# Pairing strands with a carbon storage regulator

A protein surface built from β-strands poses two chemical problems. Its backbone needs hydrogen-bond partners in the correct register, while its side chains, some greasy and some charged, need neighbors of suitable shape and polarity. Here that surface belonged to the carbon storage regulator from Coprobacter, and the binder was a 71-residue miniprotein.

Target sequence: MKGFTIYINDKKVNIAIKHGVSMIIVDQTCDKFCITVSGLDIERQEHQWWVRQDLTIGDKIRIVATEMEESDLPVKRTIIDRRNLYRRYSELKERLTKKGLLK

Starting binder: DEEIFVVIFQGDDGEFYLIIYLNTDDDEVEVLQVPIEIDGDGVYVYARYVDENGNEIVVEASDNEIEIEIQ

Structure prediction before any mutation:
Amino acid sequence: MKGFTIYINDKKVNIAIKHGVSMIIVDQTCDKFCITVSGLDIERQEHQWWVRQDLTIGDKIRIVATEMEESDLPVKRTIIDRRNLYRRYSELKERLTKKGLLK
Amino acid sequence: DEEIFVVIFQGDDGEFYLIIYLNTDDDEVEVLQVPIEIDGDGVYVYARYVDENGNEIVVEASDNEIEIEIQ
């Protein structure tokens, strides 16, 4: 199945979700960059996280889109109802579509 | 007021996307959307942003790989 192999410095994380979305977000909050590796699993009705950490000067991230047999186990899972899951996905898509980022 | 984020995701369509969003105080928004293909030549992307404190993020993407470095 398709997913991402993510290297954060010397650490390696494999993520994939069979039915749902997976995402890697690097953003800046309070003068720090932070990486979040997460996904929405529609079948399990879960928000899943693999990574959430601050980034410091010298940190390197490499993300490879690839095929894999299975993902690593998430370190955190939050049960959400199906309606809320689709709403979050649709809100992201709509925001990106309004800005011309998605078709 | 300034915000930057880099999103790499796989949608429920199975396709991969890279999105770089830069919003600055002068109303300039720079946005790149690049599909990523595992087996094909990808579009080359380079983006660099430096915040008001001198913190720098560099994003470079080619083919099926994205590199992000904090400098």
């Amino acid at each position: 199945m398709k997913g991402f192999t993510i290297y954060i410095n010397d650490k390696k994380v494999n993520i994939a979700i069979k039915h749902g979305v997976s995402m890697i977000i690097v953003d800046q909050t309070c003068d720090k960059f932070c990486i979040t590796v997460s996904g929405l699993d529609i079948e399990r009705q879960e928000h899943q996280w693999w990574v959430r950490q601050d980034l410091t000067i010298g940190d390197k991230i490499r993300i490879v889109a690839t095929e894999m047999e299975e993902s690593d186990l998430p370190v955190k899972r939050t049960i959400i109802d199906r309606r809320n899951l689709y709403r979050r996905y649709s809100e992201l898509k709509e925001r990106l579509t309004k800005k011309g980022l998605l078709k | 007021d300034e915000e930057i984020f880099v999103v790499i995701f796989q949608g429920d369509d199975g396709e991969f996307y890279l999105i770089i969003y830069l919003n600055t105080d002068d109303d300039e928004v720079e946005v790149l959307q690049v599909p990523i293909e595992i087996d094909g030549d990808g579009v080359y992307v380079y983006a660099r942003y430096v915040d008001e404190n001198g913190n720098e993020i560099v994003v470079e993407a080619s083919d099926n790989e994205i590199e992000i470095e904090i400098q």

All structures and binding outcomes here came from computation, and none was measured in the lab.

In the starting model, the binder's first strand paired with target S22, I24 and V26, and its sixth strand ran along target G58 to I63. Each mutant was built on and compared with the current lead, the best design up to that point.

## F9Y

Binder F9, on the first strand, rested against target M23 and L102. With tyrosine there, predicted affinity rose, and the mutant became the current lead. Y9 kept the contact with M23 but left L102. A hydroxyl may suit a partly exposed ring, though no new hydrogen bond appeared to explain the gain.

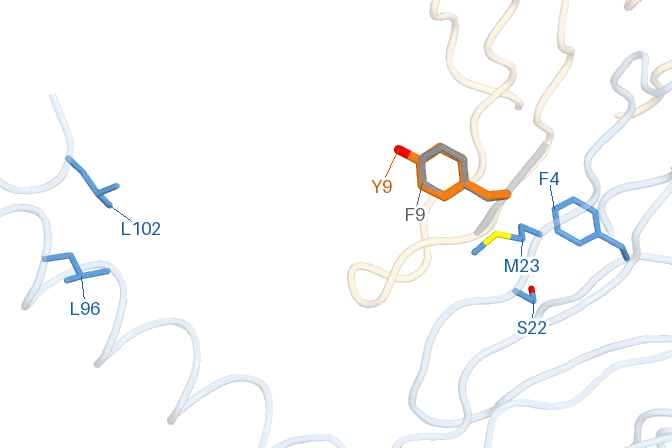
F9Y, with the old side chain in gray, the new one in orange, and target F4, S22, M23, L96 and L102 in blue. Here and below, any dashes link polar atoms that lie close in one sampled model; the text counts only contacts that most of the models share.

## I57T and E67A

Binder I57, on the fifth strand, touched target F33, while binder E67, on the sixth, lay against target R62. The double mutant was predicted to bind far worse and could not be placed reliably on the target. Less hydrophobic cover for F33 or the loss of an acid beside R62 could be responsible, but neither mutation was tried alone.

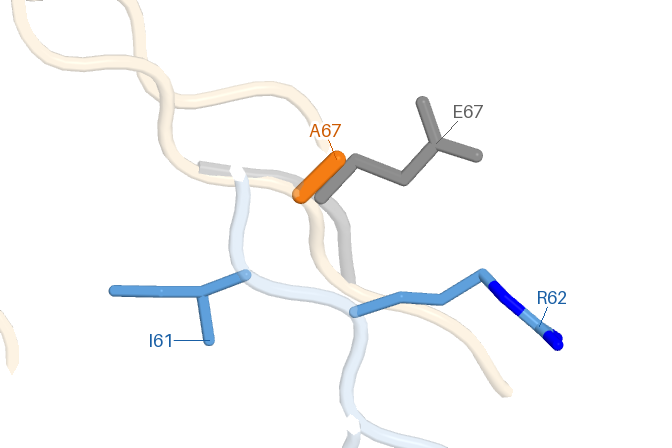
E67A near target I61 and R62, with the mutant overlaid on the earlier design's pose.

## E65F and E67F

Two sixth-strand glutamates became phenylalanines. Binder E65 had formed a salt bridge with target R62 and touched target V64, and binder E67 had also contacted R62. Predicted affinity fell sharply, and the binding geometry became uncertain. The arginine probably favors acidic neighbors over aromatic rings, although the two mutations' effects could not be separated.

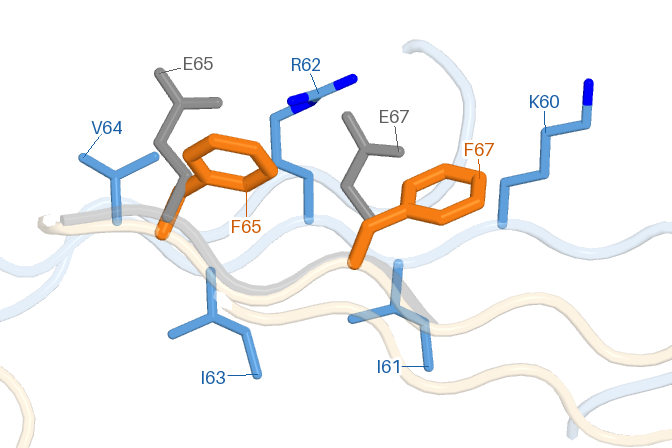
E65F and E67F beside target K60, I61, R62, I63 and V64.

## I70Q

Binder I70 nestled among target F33, L55, T56 and I57, and its backbone hydrogen-bonded to target G58 and D59. Glutamine was predicted to be very harmful. No trustworthy complex emerged, plausibly because a polar amide is costly to bury in a mostly hydrophobic pocket.

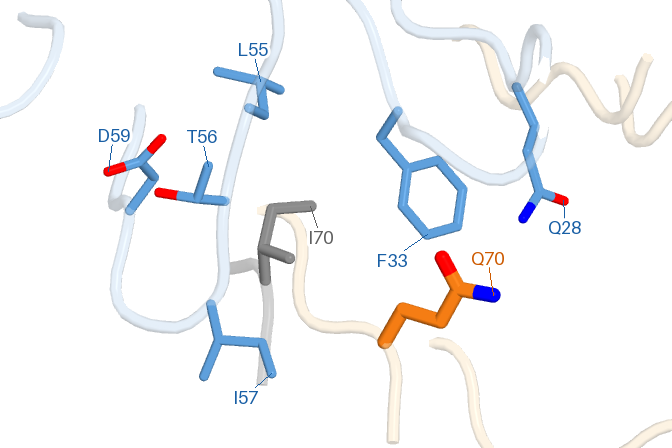
I70Q superimposed on the earlier design's pose, among target Q28, F33, L55, T56, I57 and D59.

## Q71R

The binder's last residue, Q71, only grazed target I57. Arginine left predicted binding essentially unchanged and was not kept. R71 made the same glancing contact, suggesting that this terminal side chain contributes little.

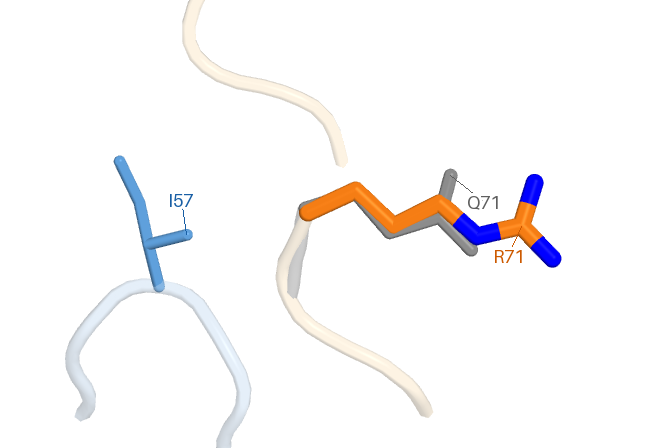
Q71R next to target I57.

## V6S

Binder V6 paired with target V26 through the backbone. The serine mutant underperformed badly in silico, with no dependable bound arrangement. Serine has the same backbone groups, but it favors strands less than valine does and is more polar, so it may have destabilized the strand that presents them.

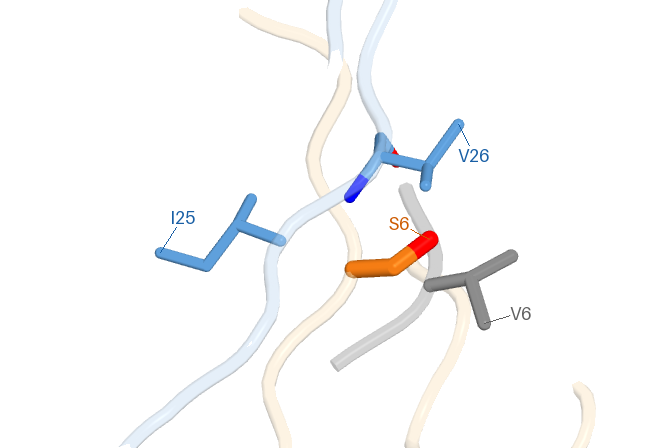
V6S with target I25 and V26, shown in the earlier design's pose.

## F5I and I8W

On the binder's first strand, F5 leaned on target D27, and I8 fitted against target F4, I24 and I63. Mutating both greatly reduced predicted binding. I5 only skimmed target I25, V26 and D27. W8 kept the backbone bond to I24, but its side chain now met F4, I63, V64 and A65. Tryptophan may have been too bulky to settle against I24, though F5I could share the blame.

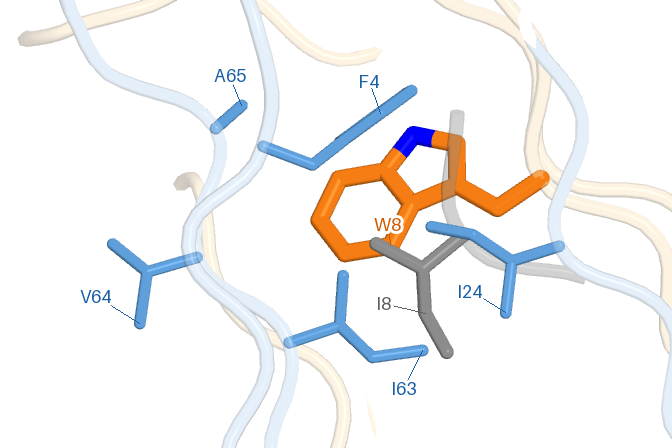
I8W among target F4, I24, I63, V64 and A65.

## I70S

This mutation put serine in place of binder I70, the occupant of the pocket around target F33 and L55. Predicted affinity dropped steeply, and the model gave no reliable placement. With both a long and a short polar residue faring poorly, the likely common cause was lost hydrophobic packing.

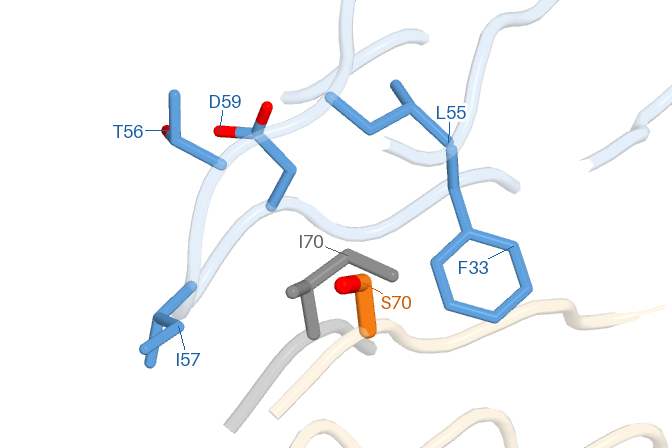
I70S with target F33, L55, T56, I57 and D59.

## E69Q

Binder E69 lay alongside target K60. Swapping its acid for an amide was predicted to be harmless, but the current lead stayed in place. Q69 still touched K60, and binder F5 and V31 picked up contacts with target L101 and G100, respectively. The negative charge here seemed dispensable, even beside a lysine.

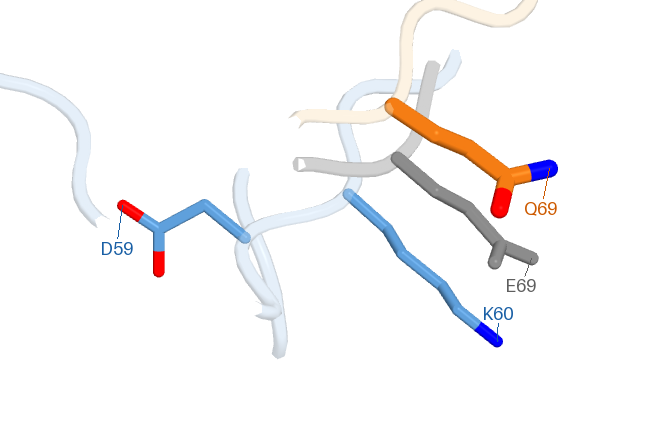
E69Q beside target D59 and K60.

## I8Q

Glutamine replaced binder I8 in the hydrophobic cluster of target F4, I24 and I63. The mutant was predicted to bind much worse, and its position on the target was unresolved. Those side chains offer an amide no hydrogen bonds, which probably made it a poor substitute.

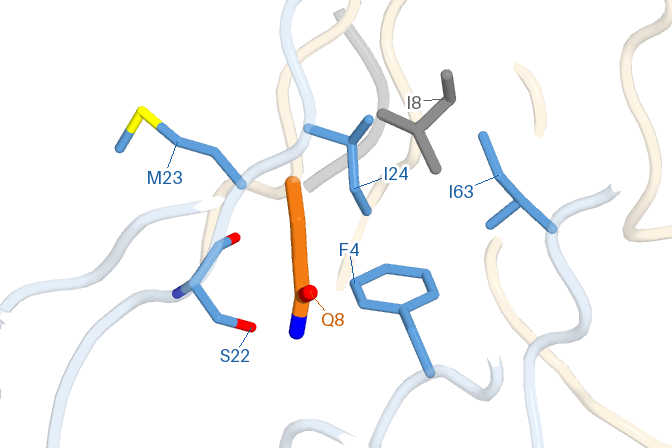
I8Q mapped onto the earlier design's pose, near target F4, S22, M23, I24 and I63.

## E56L

Binder E56, on the fifth strand, made only marginal contact with target F33. Leucine reduced predicted binding. L56 had no consistent target partner, while binder E3 gained a backbone bond to target Q28 and binder E2 came up against target D27. Repulsion between E2 and D27 may have contributed, but the link to the mutation was unclear.

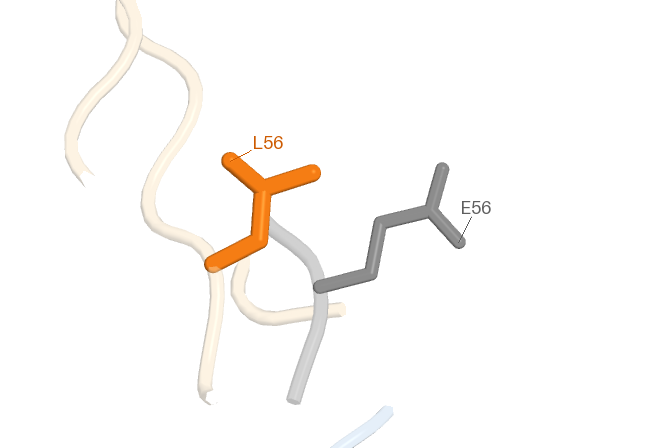
E56L, with no target residue near enough to be drawn.

## N64T

Binder N64, in the loop before the sixth strand, hydrogen-bonded to the backbone of target A65 through both its own backbone and its side chain. Threonine was predicted to be strongly harmful, and no convincing complex was modelled. Its shorter, branched side chain probably could not reproduce the asparagine's bonding geometry.

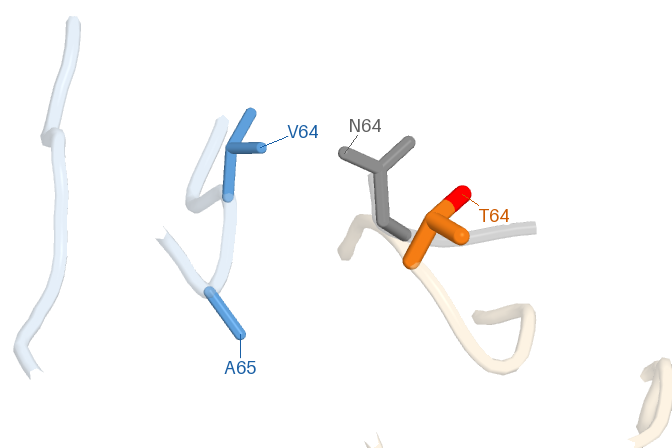
N64T beside target V64 and A65.

## F5T

Binder F5 held an aromatic ring against the acidic target D27. The threonine mutant outperformed the current lead in silico, so F5T was carried forward with F9Y. T5 still contacted D27, and a hydrogen bond from binder D12 to target Y89, seen in the starting design, returned. Threonine is polar and comfortable in strands, which may make it a better neighbor for aspartate.

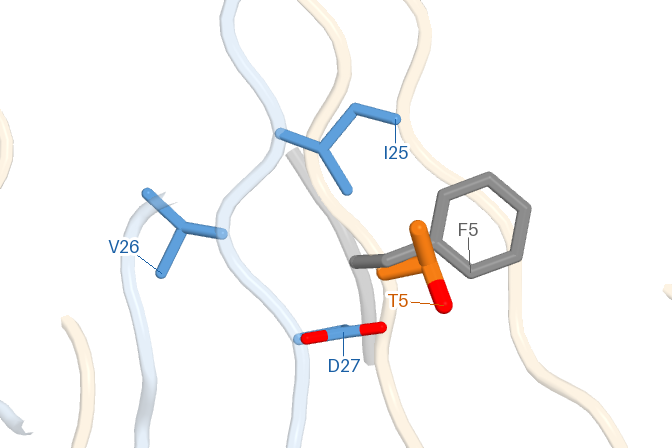
F5T with target I25, V26 and D27.

## N64E

Glutamate took the place of binder N64 and its hydrogen bonds to target A65. Predicted affinity fell a long way. E64 merely brushed target V64, and the packing of binder E65 on target V64 and binder I66 on target I63 disappeared. A carboxylate cannot donate a hydrogen bond as an amide can, so this mutation may have unfastened the start of the sixth strand.

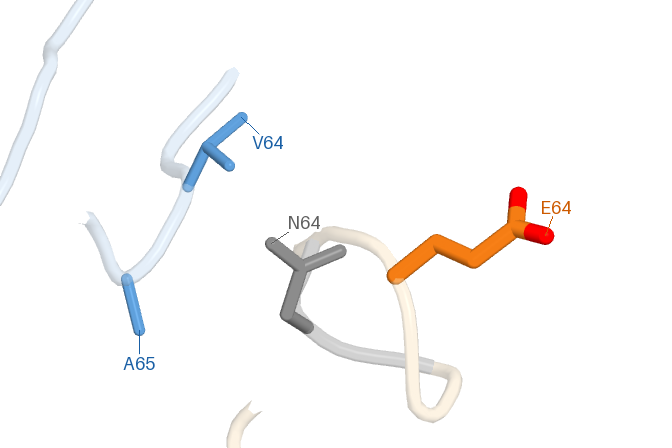
N64E near target V64 and A65.

## I66V

Binder I66 met target I63 through both backbone bonding and side-chain packing. Trimming it to valine left predicted binding about the same, and the current lead was retained. V66 lost the packing but kept the hydrogen bonding, suggesting that strand pairing mattered more here than the extra carbon.

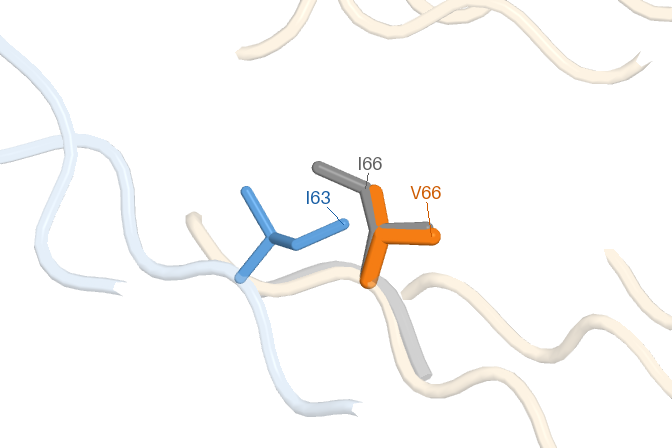
I66V opposite target I63.

## I8V

The same trim was applied to binder I8, against target F4, I24 and I63. It was predicted to be neutral and was not adopted. V8 preserved those contacts and the backbone bond to I24. Valine is compact and hydrophobic, a combination that neither glutamine nor tryptophan offers and that this site appeared to favor.

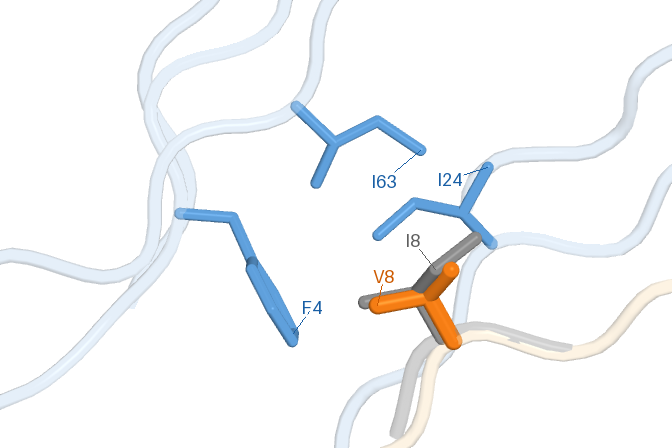
I8V among target F4, I24 and I63.

## I38L and N64E

Binder loop residue I38 touched target K2, A65 and T66, while binder N64 was bonded to A65. This pair of mutations underperformed by a wide margin in silico. L38 lost T66, E64 hardly reached target V64, and binder I66 again came away from target I63. New packing of binder I19 on target L96 and binder E65 on target R62 did not compensate. N64E alone had been enough for a large predicted loss, so the effect of I38L remained unknown.

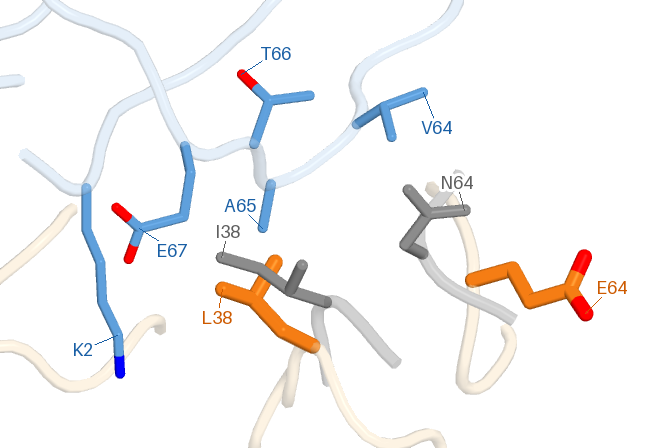
I38L and N64E with target K2, V64, A65, T66 and E67.

## G11D and I66V

Binder G11, at the end of the first strand, lightly touched target G20 and V21, and binder I66 paired with and rested on target I63. Together the mutations improved predicted binding, and both were kept.

D11 remained at the fringe of G20 and V21, and V66 retained only its backbone bonding. Binder Q10 gained a hydrogen bond to target S22 while giving up packing on target K2. Since I66V alone had been neutral, G11D probably drove the gain, by itself or in combination. Its own contacts did not explain why, but replacing a flexible glycine may have steadied the neighboring Q10.

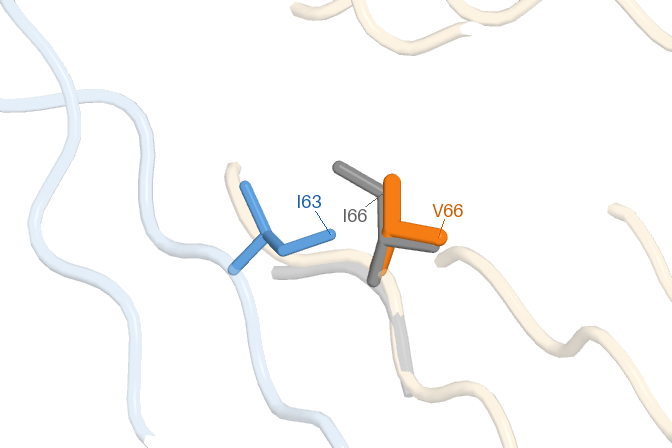
I66V, from the double mutant, beside target I63.

## The design with F5T, F9Y, G11D and I66V

The best design overall carried these four mutations. It was predicted to bind far better than the starting binder, and its interface was modelled with confidence.

Final binder: DEEITVVIYQDDDGEFYLIIYLNTDDDEVEVLQVPIEIDGDGVYVYARYVDENGNEIVVEASDNEVEIEIQ

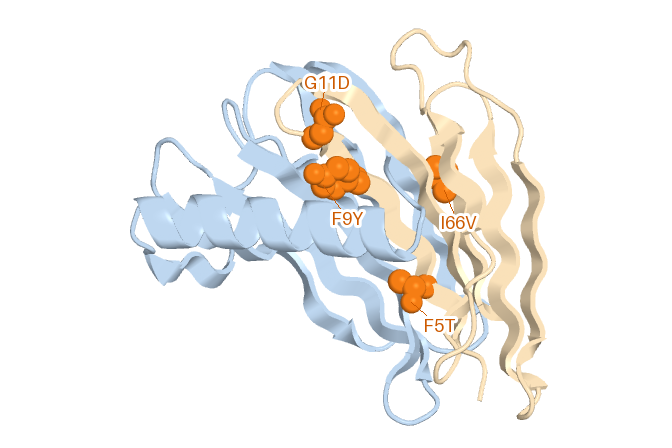
The final complex, with the target in pale blue, the binder in pale orange, and side chains that differ from the start as orange spheres.

## What this target wants from a binder

The predictions favored two binder strands paired with the target's backbone and secured by hydrophobic side chains. Binder position 8 suited isoleucine or valine against target F4, I24 and I63, and binder I70 suited the pocket around target F33 and L55. Polar replacements at either position, or serine at binder position 6, were predicted to be very harmful. Asparagine was preferred over threonine and glutamate at binder position 64, where it gripped the backbone of target A65.

Evidence from double mutants was less certain, but it favored keeping binder E65 and E67 around target R62, keeping binder I57 on target F33, and avoiding tryptophan at binder position 8. Leucine at binder position 56 was also disfavored, whereas positions 66, 69 and 71 tolerated the substitutions tried.

The predicted gains came with more polar residues along the binder's first strand: threonine at 5 beside target D27, tyrosine at 9 against target V21, M23 and L92 in the final model, and probably aspartate at 11. Overall, the models favored tuning those positions while preserving the hydrophobic anchors and the backbone pairing.